Our target was a bacterial ester cyclase, or possibly one domain of it, and the binder was a 64-residue miniprotein. The site took in an exposed strand near the target's C-terminus, the tail beyond it, and a neighbouring patch of charged and hydrophobic side chains.

The target's sequence was: METAENKALAGRFYEEVWNRGNLDVCLELFTDDWIRHDLRPTQALPGPHGMMKIAGDFRRAFPDLRFAVDLILAEDDLVAARWTAEGTFTGPWGELEPTGKHARFSGVNIFRLRNGRICEMWNHRDDFGLMQQVGAPVYAGAAPETKDAR

The binder started as: SEKPIFFLVTPDGTYEFKYEKEGDDLVLKGADRSADSLSDKEEIELSDDTEEAVKKAIREYLNQ

The predicted pose of the binder on its target:
Amino acid sequence: METAENKALAGRFYEEVWNRGNLDVCLELFTDDWIRHDLRPTQALPGPHGMMKIAGDFRRAFPDLRFAVDLILAEDDLVAARWTAEGTFTGPWGELEPTGKHARFSGVNIFRLRNGRICEMWNHRDDFGLMQQVGAPVYAGAAPETKDAR
Amino acid sequence: SEKPIFFLVTPDGTYEFKYEKEGDDLVLKGADRSADSLSDKEEIELSDDTEEAVKKAIREYLNQ
């Protein structure tokens, strides 16, 4: 598949799912067995519904959330997109009460495409900057030692 | 009213600690680790040494 088509598919993710809130588009964009690569725990819901829940949660917390794709690169079956997002924390987000504060944060997604669909994704996001800007009482540091294995 | 909450962002997740002040002391009431969203979290259990380190961090934050 051409790199231009792969870039366009990645762009649909940001525009349709994140900017327009068309969460059902995840069913078109992701394979049923797609894999998220992250040091953080994986989401509980498998497949495209997992991404729908992630985007839905953030859009509930930040109803005016917008993504701008600042840079997009593609080679072979991979696309890397560097983005900036901004929104106002006015809705529910876990047990953190909305503060009405504006947040502007950035990140990178790397997508692997297979037959016109995302089958793998690597995610990196400025979580600390986001938490600080929304007014959460937060520090950054090393993971605490727990009794349970990772 | 809701209980005070403190967050720790690490490379492997965002940790959420609920606490209460009992006089001059802090008592941890819960610990969770979130995935991509604060709405997607799981309860964790801290070692005693880690619990004391967390209380110290909360006290330092509160004294800013």

Every structure and every verdict on binding came from computation, and none from measurement.

At the start, the binder's first strand paired with the target's backbone from Pro137 to Gly141. A loop around binder residues 35 to 39 reached toward the target's Arg36, Asp57 and Trp93, and a later loop followed the target's tail to Lys147. Each design was built on the best so far, which I'll call the incumbent.

Once Ser37→Glu was in the sequence, predicted affinity was far lower. The loop serine had rested against the target's Asp57, and the variant found no reliable binding arrangement. A longer, negative side chain may have been hard to accommodate beside that carboxylate.

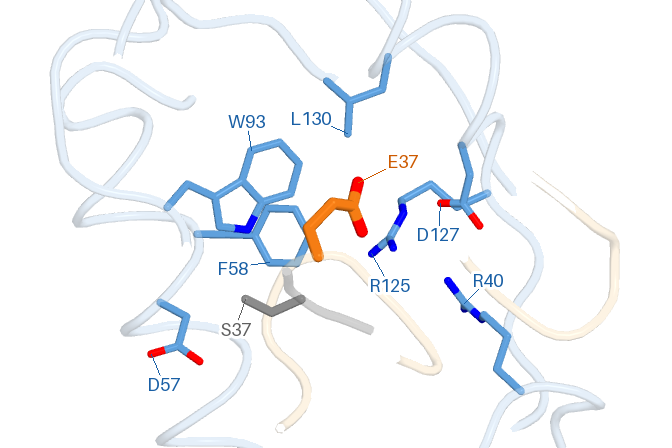
Ser37→Glu overlaid on the earlier pose, with the old side chain gray, the new one orange, and target residues including Asp57 and Arg125 blue. Throughout, dashed lines are the polar contacts of just the one model drawn; the text goes by what most predictions agree on, which may be fewer bonds.

As a result of Glu16→Gln, computed affinity increased. On the binder's second strand, the glutamate had sat close to the target's Glu95, whereas glutamine only grazed it. An amide of similar size presumably relieved the repulsion. This became the incumbent.

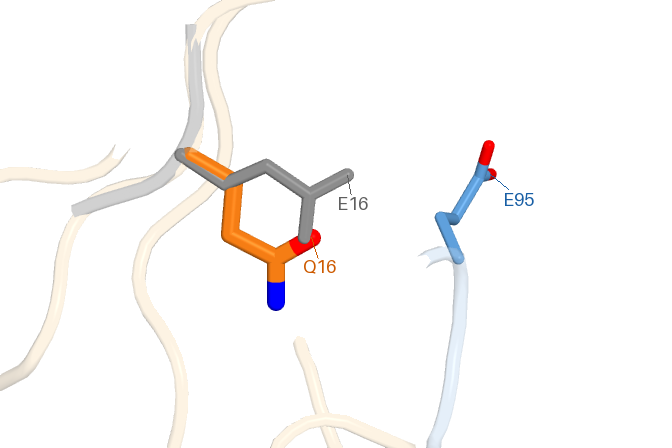
Glu16→Gln beside the target's Glu95.

The Ala35→Pro variant was compared with the incumbent, and its modelled binding was judged far worse. The alanine had leaned on the target's Pro41; with proline, the complex could not be placed with confidence. Proline restricts the backbone, which perhaps disturbed this loop.

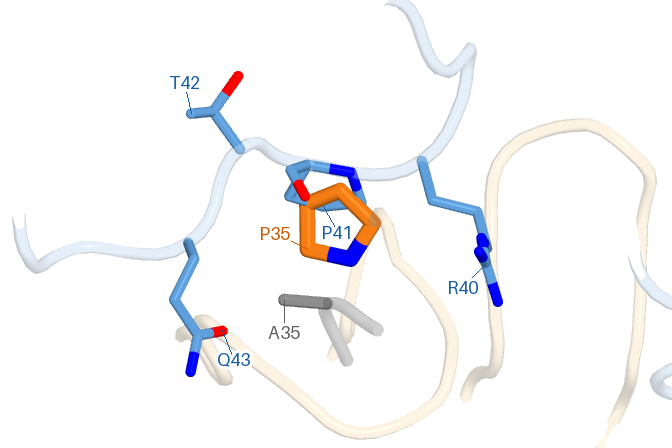
Ala35→Pro overlaid on the earlier pose, near target residues Arg40 to Gln43.

Against the target, Leu38→Met performed worse than the incumbent in the prediction. The loop leucine had touched the target's Trp93, Leu96 and Met131, but methionine kept only Trp93. New polar contacts with the target's Lys53 and Asp57 came alongside losses elsewhere. I suspect branched leucine fitted this hydrophobic patch better than a flexible, unbranched chain.

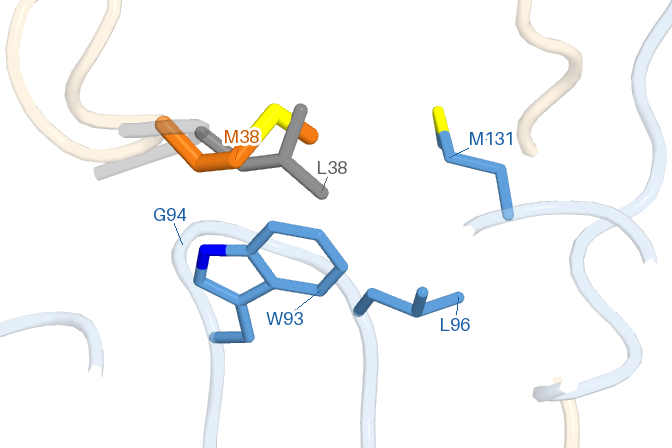
Leu38→Met among the target's Trp93, Leu96 and Met131.

Against the incumbent, Phe7→Asn + Ala35→Met likely lost on binding by a wide margin. Phe7, in the first strand, had nestled among the target's Leu96, Met131, Ala136, Pro137 and Val138, and Ala35 had met its Pro41. No dependable pose remained. Small, polar asparagine seems a poor replacement for that ring, although the methionine may share the blame.

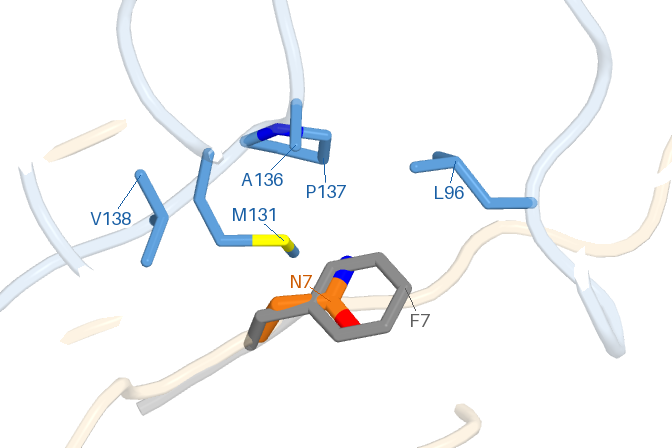
Phe7→Asn overlaid on the earlier pose, among the target's Leu96, Met131 and Ala136 to Val138.

With Arg33→Trp + Asp40→Thr + Ala57→Arg in place, expected affinity was much lower. The original residues, in a strand, a loop and the helix, had touched the target's Pro41, Gln43 and Tyr139, respectively. The new arrangement was too uncertain to read, so I could not say whether added bulk or altered charge was responsible.

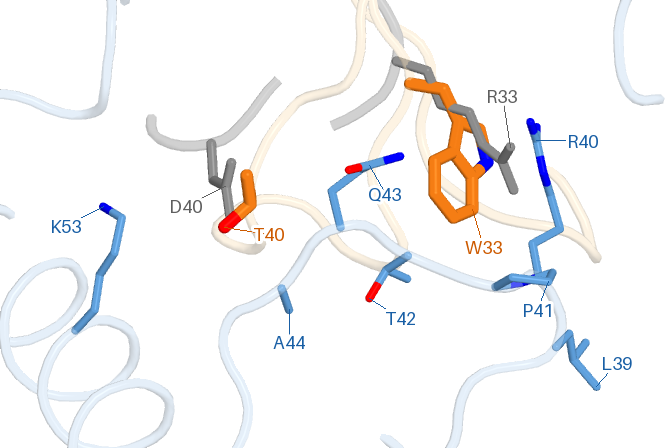
Arg33→Trp and Asp40→Thr near the target's Pro41, Gln43 and Lys53.

Following Asp12→Gln + Leu38→Asn + Glu45→Phe, predicted affinity fell sharply. These loop positions had contacted the target's Leu39, the Trp93 patch and Lys147, respectively, and the variant had no trustworthy pose. Making Leu38 polar could have been costly, as could removing an acid beside a lysine, but the effects were not separated.

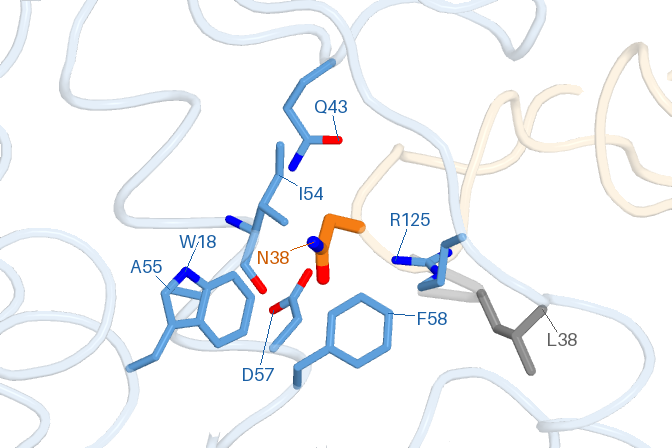
Leu38→Asn overlaid on the earlier pose, near the target's Ile54, Asp57 and Phe58.

When Leu46→Glu was set against the incumbent, its computed binding was judged much worse. This loop leucine had covered Pro144 in the target's tail, and glutamate left the binder without a convincing placement. A proline ring offers a nonpolar surface, probably a poor partner for a carboxylate.

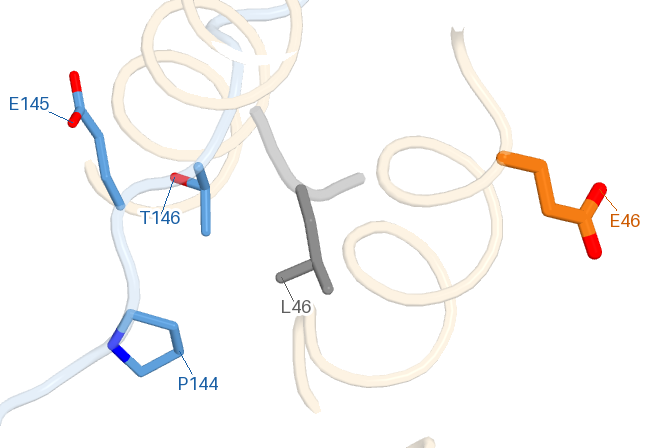
Leu46→Glu overlaid on the earlier pose, beside the target's Pro144, Glu145 and Thr146.

The Phe7→Met + Val9→Phe design performed far below the incumbent in the model. Both positions had paired with the target's strand, Phe7 lying against its Leu96 and Met131, and Val9 against its Asp127 and Phe128. No clear pose emerged. The side chains stayed hydrophobic, which suggested that shape mattered too, at one position or both.

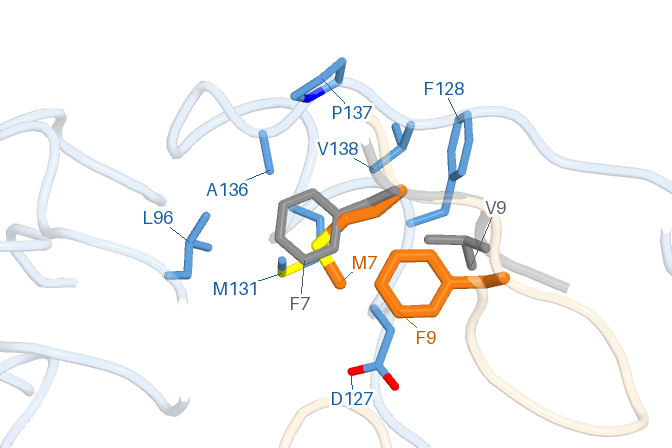
Phe7→Met and Val9→Phe with the target's Leu96, Asp127, Phe128 and Met131.

Against the incumbent, Leu38→Phe likely lost heavily on binding. Leucine's contacts with the target's Trp93, Leu96 and Met131 gave way to an unresolved interface. Taken with the methionine result, this suggested that the patch needed leucine's particular shape, and that a rigid ring fitted badly.

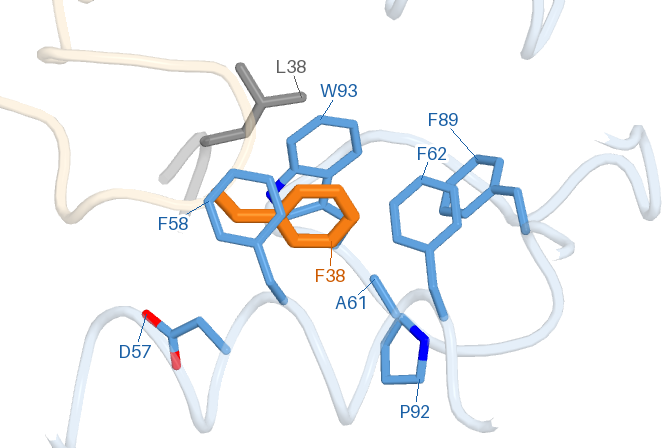
Leu38→Phe overlaid on the earlier pose, near the target's Phe58, Phe89 and Trp93.

Once Ser39→Asn + Ser47→Thr was in the sequence, predicted affinity was higher. Asn39 kept serine's hydrogen bond to the backbone of the target's Gly94 and added one to its Asp57. Thr47 kept the backbone pairing with the target's Glu145 and now also nestled against Glu145 and Thr146. Both loops thus gained contacts without giving up the old ones, and either could have helped. The pair was carried forward.

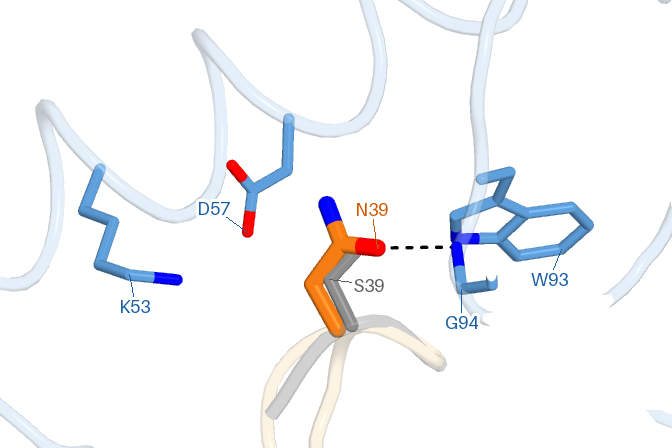
Ser39→Asn with the target's Lys53, Asp57, Trp93 and Gly94.

As a result of Arg33→Thr + Ala35→Pro, modelled affinity decreased. Both original residues had rested on the target's Pro41. Threonine instead hydrogen-bonded to its Arg40, and proline moved to its Thr42. The binder's Tyr61 also lost a hydrogen bond to the target's Tyr139. The new contacts apparently did not repay the losses.

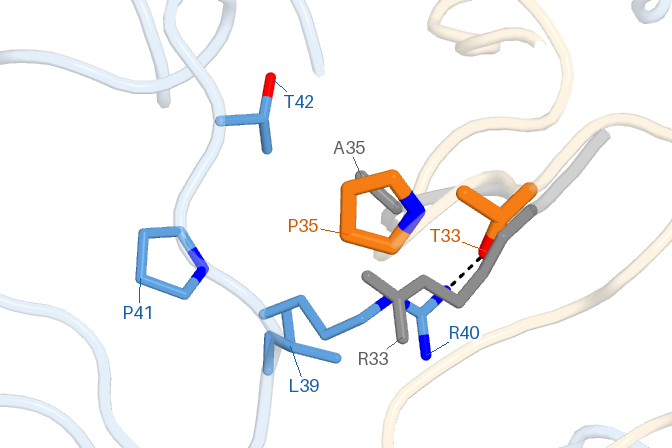
Arg33→Thr and Ala35→Pro beside target residues Leu39 to Thr42.

The Thr14→Leu + Ala35→Pro + Glu60→Asp variant was judged worse than the incumbent in predicted binding. Thr14, on the second strand, had only brushed the target's Asp127, while leucine settled against Asp127 and Met131. In the helix, position 60 stayed marginal to the target's Tyr139. Pro35 traded the target's Pro41 for Leu39 and Thr42, and the binder's Asp36 lost its salt bridge to the target's Arg40. A shifted loop may have outweighed any benefit from leucine.

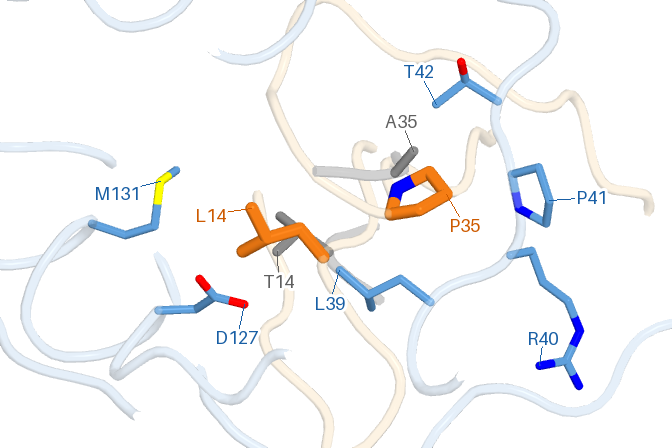
Thr14→Leu and Ala35→Pro with the target's Asp127, Met131 and Leu39 to Thr42.

Against the target, Ile5→Leu + Asp32→Phe + Thr50→Ala was predicted to perform better than the incumbent. In the first strand, Leu5 lay against the target's Glu95, which isoleucine had scarcely reached. Position 32 had no lasting target contact before or after. In the helix, Ala50 gave up a hydrogen bond to the backbone of the target's Glu145 but sat against both Pro144 and Glu145. Elsewhere, the binder's Arg33 gained a hydrogen bond to the backbone of the target's Leu39, while its Leu38 slipped off the target's Leu96. These mixed changes did not single out a cause, and all three substitutions entered the incumbent.

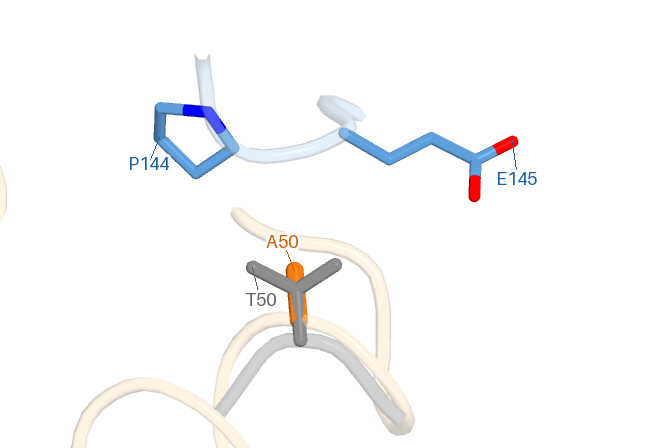
Thr50→Ala beside the target's Pro144 and Glu145.

Against that incumbent, Ala35→Pro + Ser37→Ala likely lost on binding. This time proline stayed on the target's Pro41. Ala37, lacking serine's hydroxyl, exchanged a hydrogen bond with the target's Asp57 for contact with its Phe58 and Trp93. The binder's Arg33 and Asp36 each lost a hydrogen bond too, so the loop's polar anchoring may have suffered from either substitution.

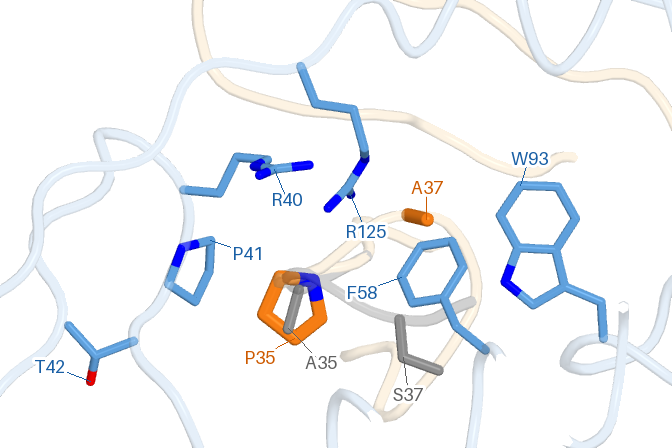
Ala35→Pro and Ser37→Ala, with the old binder overlaid on the new pose, near the target's Pro41, Phe58 and Trp93.

With Phe6→Ala + Ser37→Glu + Ile44→Val in the sequence, computed affinity was far lower. Phe6, in the first strand, had covered the target's Pro137, Val138 and Tyr139, whereas alanine hardly reached Pro137. Val44 kept isoleucine's contact with the target's Thr146. Glu37 left the target's Asp57 and formed salt bridges with its Arg36 and Arg125, while the binder's Arg33 and Asp36 lost contacts. So glutamate could find partners, but perhaps only by displacing the loop, and the missing ring may have added to the cost.

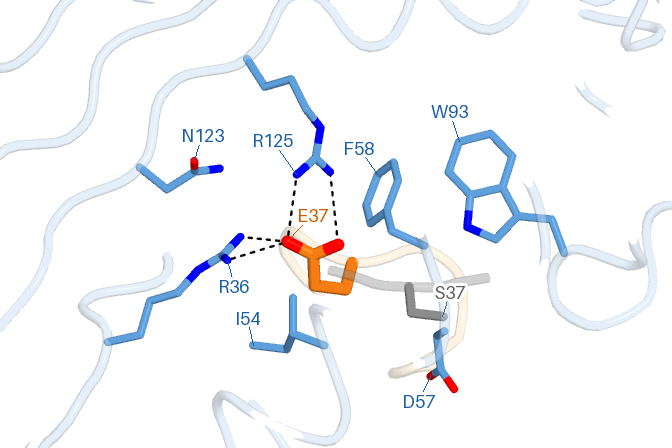
Ser37→Glu among the target's Arg36, Ile54, Asp57 and Arg125.

As a result of Thr47→Ser, predicted affinity decreased. Serine kept the backbone pairing with the target's Glu145 and even added a hydrogen bond there, but lost touch with its Thr146. The binder's Tyr61 also came away from the target's Tyr139. This lone reversal supported threonine, probably because its methyl group helped seat the loop against the tail.

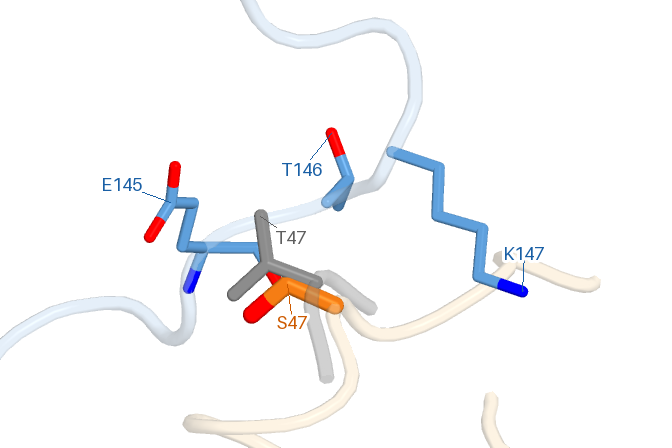
Thr47→Ser beside the target's Glu145, Thr146 and Lys147.

The best design overall therefore carried Ile5→Leu + Glu16→Gln + Asp32→Phe + Ser39→Asn + Thr47→Ser's reverse, Ser47→Thr, together with Thr50→Ala. It was predicted to bind far better than the starting design, with a confidently modelled interface.

Its sequence was: SEKPLFFLVTPDGTYQFKYEKEGDDLVLKGAFRSADSLNDKEEIELTDDAEEAVKKAIREYLNQ

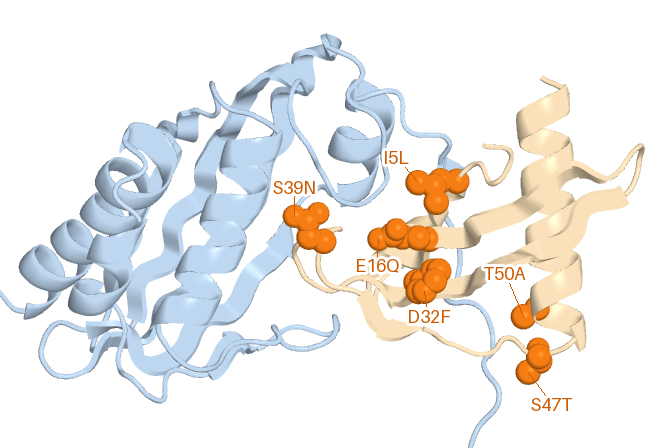
The final complex, with the target pale blue, the binder pale orange, and side chains that differ from the start as orange spheres.

So what did this target want? The predictions favored a binder strand paired with the target's Pro137 to Gly141, with aromatic Phe6 and Phe7 and compact Val9, though these were only changed in combinations. In the binder's central loop, they favored alanine at 35, a small hydroxyl at 37 facing the target's Asp57, and leucine at 38 against its Trp93 and Met131. The binder's Asp36, never varied, paired with the target's arginines, and Asn39 linked the target's Asp57 and Gly94, though its own benefit was not isolated. Along the tail, the predictions favored nonpolar Leu46 on the target's Pro144 and Thr47 against its Glu145 and Thr146. Opposite the target's Glu95, they preferred a neutral amide at binder position 16.

They argued against acids at binder positions 16, 37 and 46, proline at 35, and methionine or phenylalanine at 38. A new hydrogen bond or salt bridge was no guarantee of better predicted binding when established contacts were lost along the way.